Researcher: The surface this nanobody covers is a patch of helices and loops, together with the chain's C-terminal end, on a VapC family toxin from a Euryarchaeota archaeon.

The target sequence is: MPADPATRGLGGEPLEICIGEESQGKPRSRTRGRGLIEVLDTRFFIEHFFSSDPPVREATRNRIQELRRRKEGVVPLIVIAEFTDQACRFAGRREAEAKAEAIVESGLQIRPLDPTMAVAAGCLRCTNRHVPLADCIIATVADSLGGRVVSDDSHFKQLRGIRVSWL

The starting binder is: EVQLVESGGGQVETGGSLRLSCQASGSSFDDSLLAWFRQRPGKEREFVATITGVDGGATYGSSVKGRFTISRDNAKSTVYLQMNSLKPEDTAVYYCYAYRRRKKSWGQGTQVTVSS

Structure prediction before any mutation:
């Protein structure tokens, strides 16, 4: 087996941590039967700011208000990056920056990716090769919080054990 | 693709009530954001009410709040609009609307006429 110690953990094979950290029955949620933490993906904010349909804008506005009130809304930091990229293409840089700042100041919890979640997201992507890495990161944040992803993107339904809903 | 068919329209006197139904066919009804719109004579189509798929939260346009109630029955793939205390200005064609996965579907509309 032609293995290079310097690249063994960085090759195309899953790391031992990905394989050795299989499900051990650890609870995914700390609170059951109540409102769950909701992790908002990029699609939510695109619809919130740019949809011309009143039902969509009302639904997103009310969801943000309720999540803020209950302190149950989470925005993964990568979502702000993806949103800014897409908003820039829709409406130009100035508008994108203004709306990204509105997300940052929304009162929702902004959640950065820490090293543990980064590795977990990589493992998730490794076993779900058709799901973009960004979606795997968002899903990992939701899983770590025992919550659900708020998205209309079908990629999340391909991830076993990930709860997803839309508006 | 979701196909939507409205029913329940008709003529009613001021102060009366009607219940509109919208039958959906196709996949993913349970996850769809559902709504009613209306187009009054000589006016643009306007929002009436919406109901979310995941938790059933409802929101209403200001002119109908307190008088109209939107509801859904996922087992029957049907969305309803209960219209109470009807006024002549509620006369319109009422349209069912569904939204999911960046796709919108509209019904053909049902006429509601409120006589004085």
């Amino acid at each position: 087996m032609p293995a290079d110690p310097a690249t063994r953990g960085l090759g195309g094979e899953p790391l031992e941590i990905c394989i050795g950290e299989e499900s051990q029955g650890k609870p995914r949620s700390r609170t059951r039967g109540r409102g769950l933490i909701e992790v908002l993906d990029t699609r939510f904010f695109i619809e919130h700011f740019f949809s011309s349909d009143p039902p969509v804008r009302e639904a997103t506005r009310n969801r943000i208000q309720e999540l803020r009130r209950r302190k149950e809304g989470v925005v993964p930091l990568i979502v702000i990056a993806e949103f800014t990229d897409q908003a820039c293409r829709f409406a130009g840089r100035r508008e994108a920056e203004a709306k990204a700042e509105a997300i940052v100041e929304s009162g929702l919890q902004i959640r950065p990716l820490d090293p543990t979640m980064a590795v977990a997201a990589g493992c998730l992507r490794c076993t779900n090769r058709h799901v973009p890495l960004a979606d795997c990161i968002i899903a990992t944040v939701a899983d770590s919080l025992g919550g659900r992803v708020v998205s209309d993107d079908s990629h999340f339904k391909q991830l076993r054990g990930i709860r997803v809903s839309w508006l | 693709e979701v196909q939507l068919v409205e029913s329940g329209g008709g003529q009613v006197e001021t102060g009366g009530s009607l219940r509109l139904s919208c039958q959906a066919s196709g996949s993913s009804f349970d996850d769809s954001l559902l709504a009613w719109f209306r187009q009054r004579p000589g006016k643009e189509r306007e929002f009436v009410a919406t109901i979310t798929g995941v938790d059933g939260g409802a929101t209403y346009g200001s002119s109908v709040k307190g008088r109209f109630t939107i509801s859904r029955d996922n087992a029957k793939s049907t969305v309803y609009l209960q219209m109470n205390s009807l006024k002549p200005e509620d006369t319109a064609v009422y349209y069912c609307y569904a939204y999911r996965r960046r796709k919108k579907s509209w019904g053909q509309g049902t006429q509601v006429t409120v006589s004085s």

Modeller: Every structure and outcome we discuss is computed, with nothing measured. Numbering runs sequentially along each chain, without an antibody scheme. Mutations are always in the binder, and each trial is compared with the best design so far.

Researcher: Are L33F and Y99W together worth making?

Modeller: Probably not; binding is predicted to fall. L33 in CDR1 rests against target P55, V56, A59 and L167, while Y99 in CDR3 hydrogen-bonds to target E47 and touches V56. The variant has no reliable pose. Larger rings may crowd these sites, but neither mutation can be blamed alone.

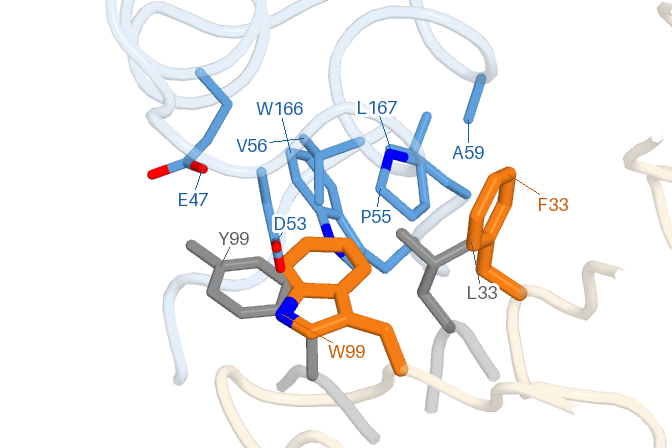
Y99W and L33F near target E47, P55, V56 and L167, with old side chains gray, new ones orange and target residues blue. Dashes in these pictures mark polar contacts in a single prediction; some don't hold up in repeat predictions, and the text doesn't count them.

Researcher: Does the variant with T50V and G53Y lose affinity?

Modeller: Yes, a loss is predicted. Both sit in CDR2, where T50 touches target P55 and G53 makes a backbone hydrogen bond with target L167. Valine removes a hydroxyl and tyrosine adds considerable bulk. Either could matter, and the binder can no longer be placed with confidence.

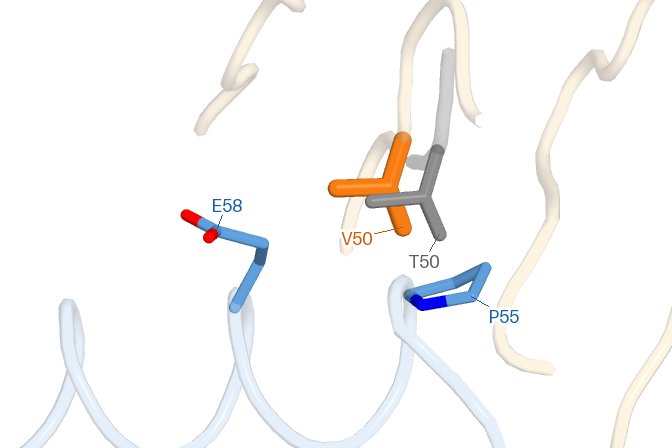
T50V beside target P55 and E58.

Researcher: True or false: with R102S, the binder no longer binds as well.

Modeller: True, it is predicted to bind less well. R102 in CDR3 lies against target R43, also positive. Serine removes that repulsion, yet the pose becomes uncertain, so the long side chain may contribute more than its charge costs.

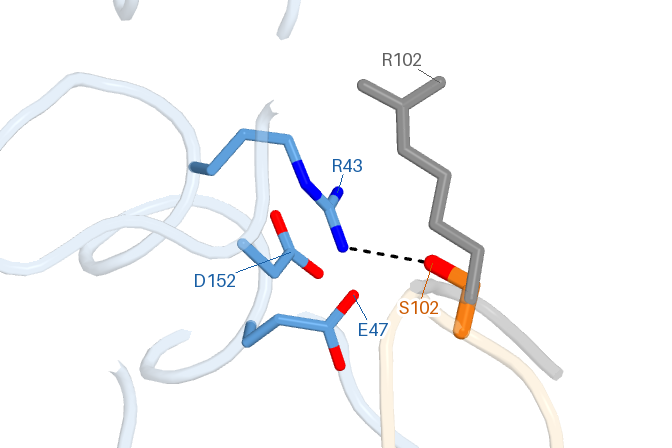
R102S near target R43, E47 and D152.

Researcher: In which direction do G53T and K104D push binding?

Modeller: Downward, by prediction, with no dependable pose. K104 in CDR3 forms a salt bridge with target D53, which aspartate would probably repel. Threonine also puts a branched side chain where the backbone meets target L167, so there are two possible causes.

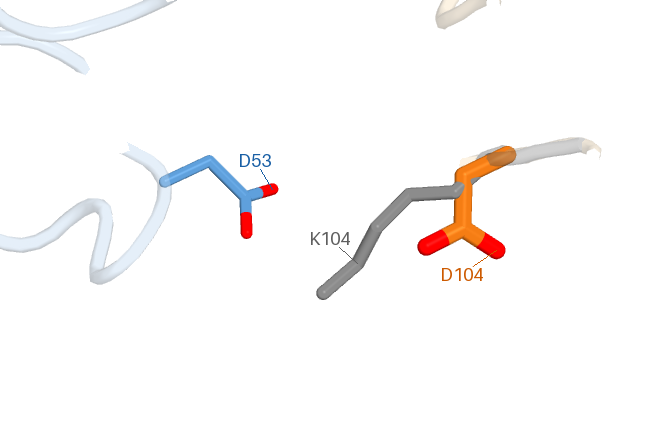
K104D near target D53, with the variant laid onto the earlier design's pose.

Researcher: What happens to binding with L33Y and T59I?

Modeller: It likely goes down. Tyrosine brings a large polar ring to L33's nonpolar contact. T59 in CDR2 touches target E58 and hydrogen-bonds to N62, a bond isoleucine's side chain cannot make. With the pose unresolved, their effects can't be separated.

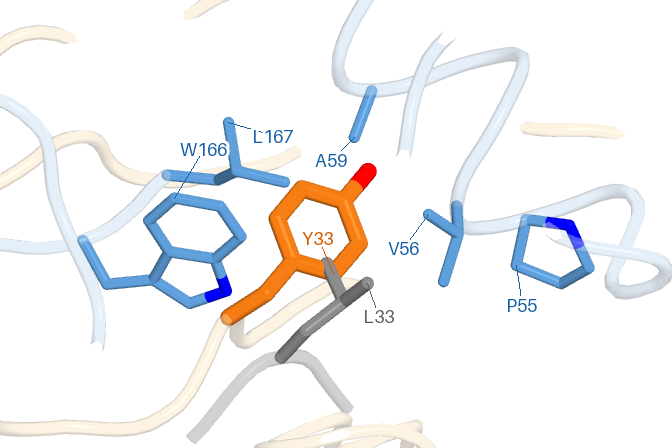
L33Y among target P55, V56, A59 and L167.

Researcher: What happens to affinity when T52R is introduced?

Modeller: Predicted affinity falls. T52 in CDR2 sits against target L167, and no clear pose emerges with arginine. A long, charged side chain may fit poorly beside that leucine and the nearby target R63.

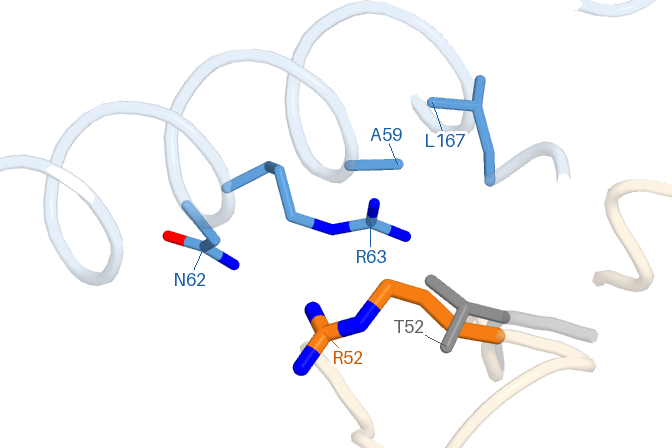
T52R near target A59, N62, R63 and L167, with the variant laid onto the earlier design's pose.

Researcher: Is T50L worth it?

Modeller: Probably not; weaker binding is expected. Leucine might seem a natural partner for target P55, but threonine's contact gives way to an uncertain pose. Valine also lacked the hydroxyl, so perhaps that group matters, although valine came with another mutation.

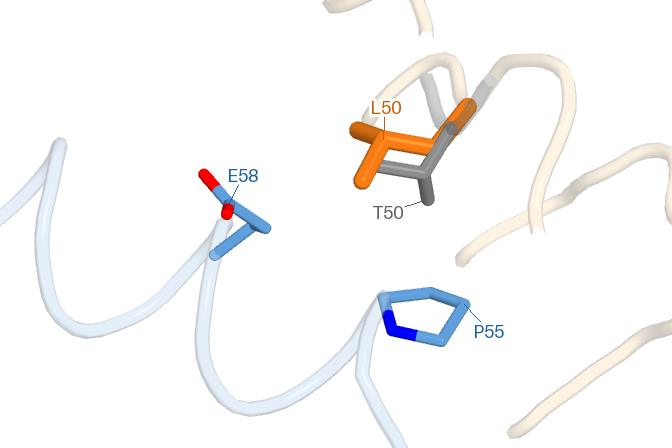
T50L beside target P55 and E58.

Researcher: Does the V54G variant lose affinity?

Modeller: Yes, according to the prediction. V54 in CDR2 touches target S165. Glycine removes that side chain and may loosen the loop next to the backbone bond with L167, and the placement becomes doubtful.

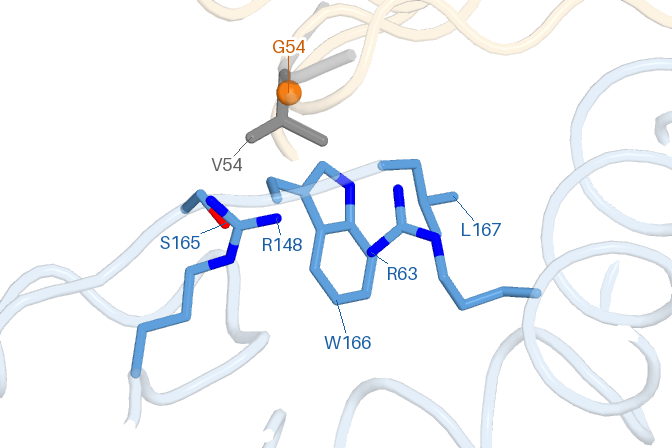
V54G near target R63, S165, W166 and L167.

Researcher: True or false: with Y97H, the binder no longer binds as well.

Modeller: True, the modelled binding is weaker. Y97, at the base of CDR3, hydrogen-bonds to target D53 and lies against both D53 and P55. Histidine gives no trustworthy pose, possibly because it is too short to do both jobs.

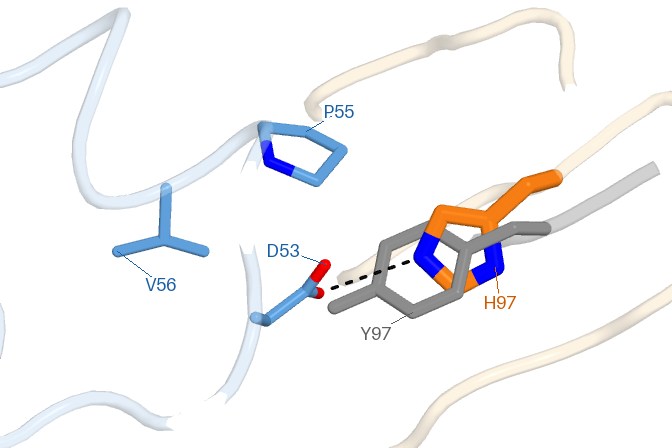
Y97H beside target D53, P55 and V56.

Researcher: Which way do T52Y and R101H push binding?

Modeller: Downward, in the prediction. Histidine should ease the repulsion between R101 in CDR3 and target K157, but the pose is unsettled. Tyrosine, like arginine earlier, may be too large for T52's place beside target L167, though this pair doesn't isolate that.

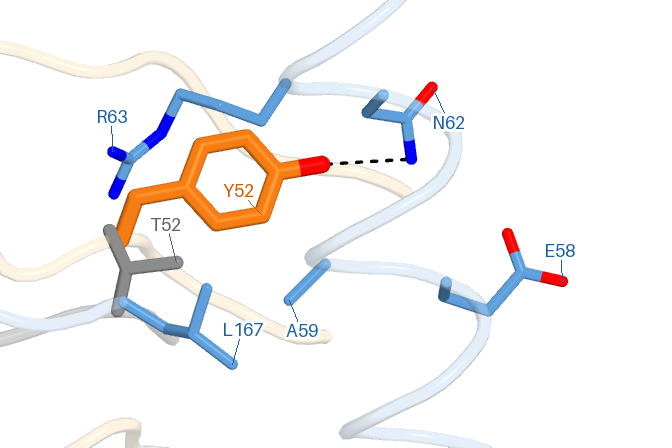
T52Y near target A59, N62, R63 and L167.

Researcher: What happens to binding with D55E and Y99R?

Modeller: It likely goes up, by a large margin, making this the best design so far. Y99 hydrogen-bonded to target E47; R99 forms salt bridges with both E47 and D53 and still touches V56. In CDR2, D55 only grazed target R63, whereas the longer E55 makes a salt bridge with it, despite approaching the negative E38. Binder R101 gains contact with target D152, and K104 loses its bridge to D53. Better charge pairing plausibly explains the gain, but the credit belongs to the pair.

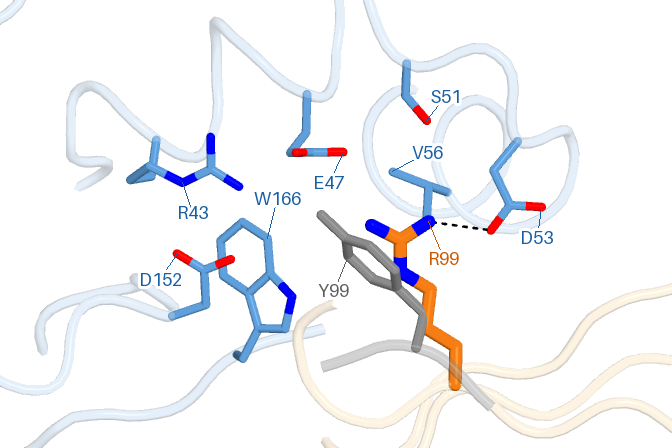
Y99R among target R43, E47, D53 and V56.

Researcher: What happens to affinity when Y97R is added to that design?

Modeller: Computed affinity falls. Arginine makes a salt bridge with target D53, but gives up tyrosine's hydrogen bond and its close fit against D53 and P55. Binder F47 also loses target E58, and E55 loses R63. Taken with histidine's result, this suggests tyrosine's shape matters more here than extra charge.

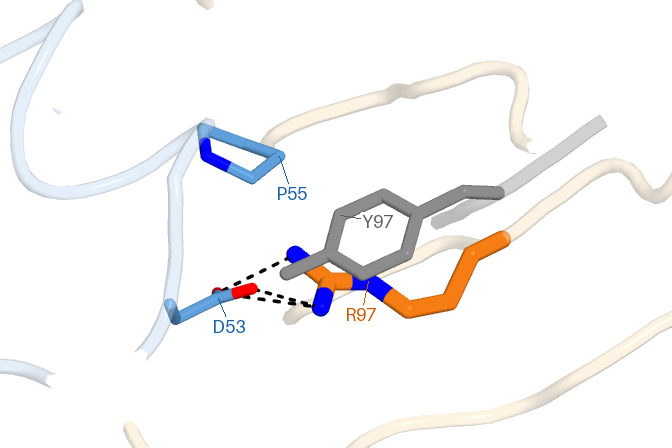
Y97R beside target D53 and P55.

Researcher: Is R100Y worth it?

Modeller: Probably, yes. A gain is predicted, and this becomes the best design so far. R100 in CDR3 sat near the positive target K157, while Y100 makes no lasting target contact. Relief of repulsion is a reasonable inference. The gain comes even though binder E55 loses its salt bridge with R63.

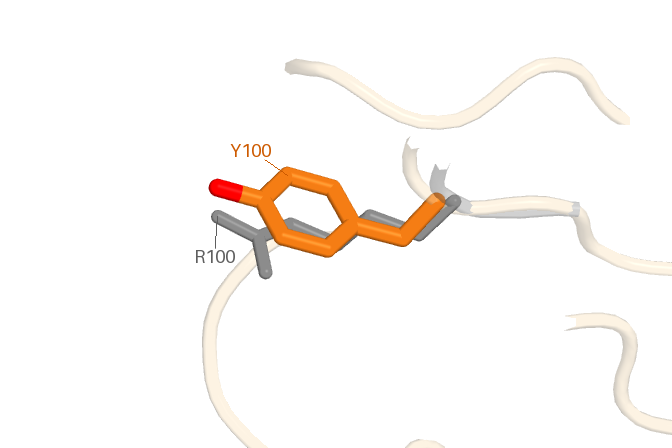
R100Y, with no target residue close enough to be drawn.

Researcher: Does the variant with G53A and G57S lose affinity?

Modeller: No, it is predicted to gain affinity, and both mutations are carried forward. A53 keeps the backbone bond with target L167, and S57, like the glycine before it, only brushes target N62. These contacts don't explain the gain. Replacing glycines with small side chains may steady CDR2.

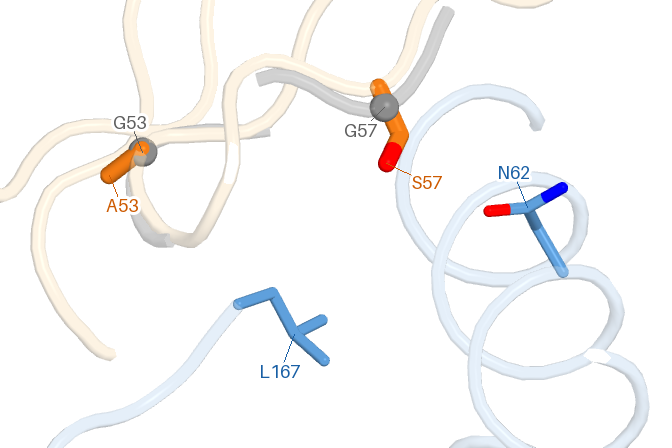
G53A and G57S near target N62 and L167.

Researcher: True or false: with R99E and R102W, the binder no longer binds as well.

Modeller: True, it is predicted to bind far less well, with no credible pose. Both arginines lie near target R43, but R99 pairs with E47 and D53, and R102 now pairs with D152. Glutamate would face acidic neighbours, and tryptophan cannot form a salt bridge. Either change could contribute.

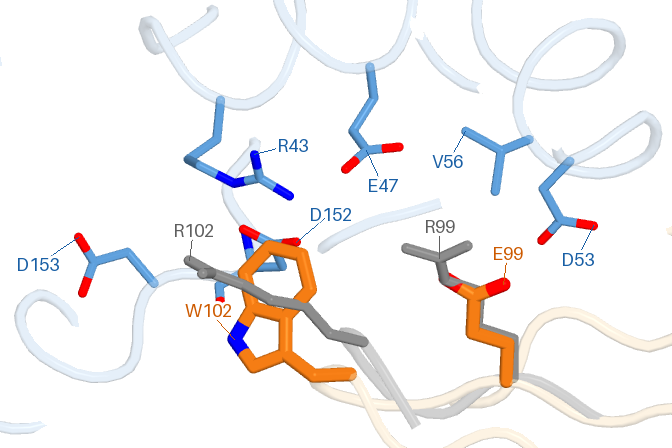
R102W and R99E near target R43, E47, D53 and D152, with the variant laid onto the earlier design's pose.

Researcher: In which direction do S57N and R99Y push binding?

Modeller: Sharply downward, by prediction. N57 loses serine's faint contact with target N62. Y99 still touches V56, but trades the salt bridges to E47 and D53 for a hydrogen bond to E47. Binder R101 and R102 no longer rest against target D152. K104 regains its bridge to D53, T59 regains its bond to N62, and E55 moves away from E38, evidently without compensating. This supports a role for R99, though S57N may share the blame.

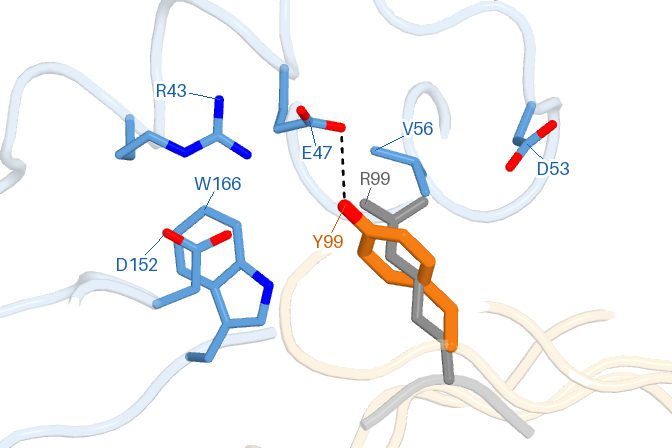
R99Y among target E47, D53, V56 and D152.

Researcher: Which design is best overall?

Modeller: The one carrying G53A, D55E, G57S, Y99R and R100Y. It is predicted to bind far better than the start, with a confidently modelled interface.

Its sequence is: EVQLVESGGGQVETGGSLRLSCQASGSSFDDSLLAWFRQRPGKEREFVATITAVEGSATYGSSVKGRFTISRDNAKSTVYLQMNSLKPEDTAVYYCYARYRRKKSWGQGTQVTVSS

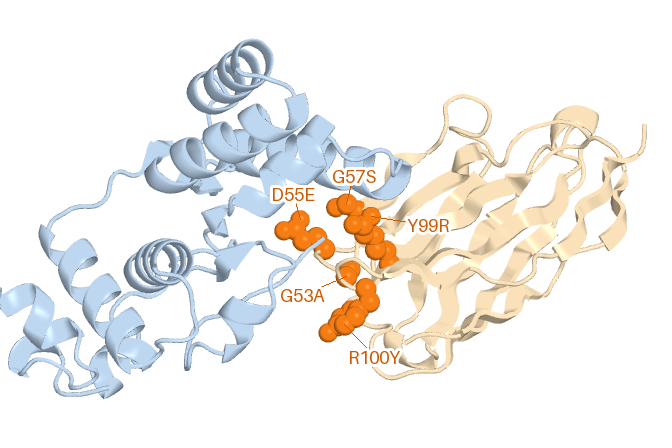
The final complex, with the target pale blue, the binder pale orange and side chains that differ from the start as orange spheres.

Researcher: What does this target want from a binder?

Modeller: The predictions favor a close fit around target P55, supplied by binder L33, A35, T50, Y97 and the framework's F37 and F47. Tyrosine suits position 97, where it also hydrogen-bonds to target D53.

They favor positive side chains that reach the target's acids: R99 for E47 and D53, and R102 for D152, even with R43 nearby. At position 100, where arginine only approached target K157, neutral tyrosine does better.

In CDR2, they favor compact residues at 52 to 54, with the backbones of A53 and V54 bonding to target L167. Binder E55 ends up paired with target R70, though its separate value is untested.

They argue against arginine at 52 or 97, histidine at 97, leucine at 50, and trimming V54 or R102. With less certainty, because these came in pairs, they also disfavor aromatic rings at 33, 52 and 53, and acids at 99 or 104, facing an already acidic patch.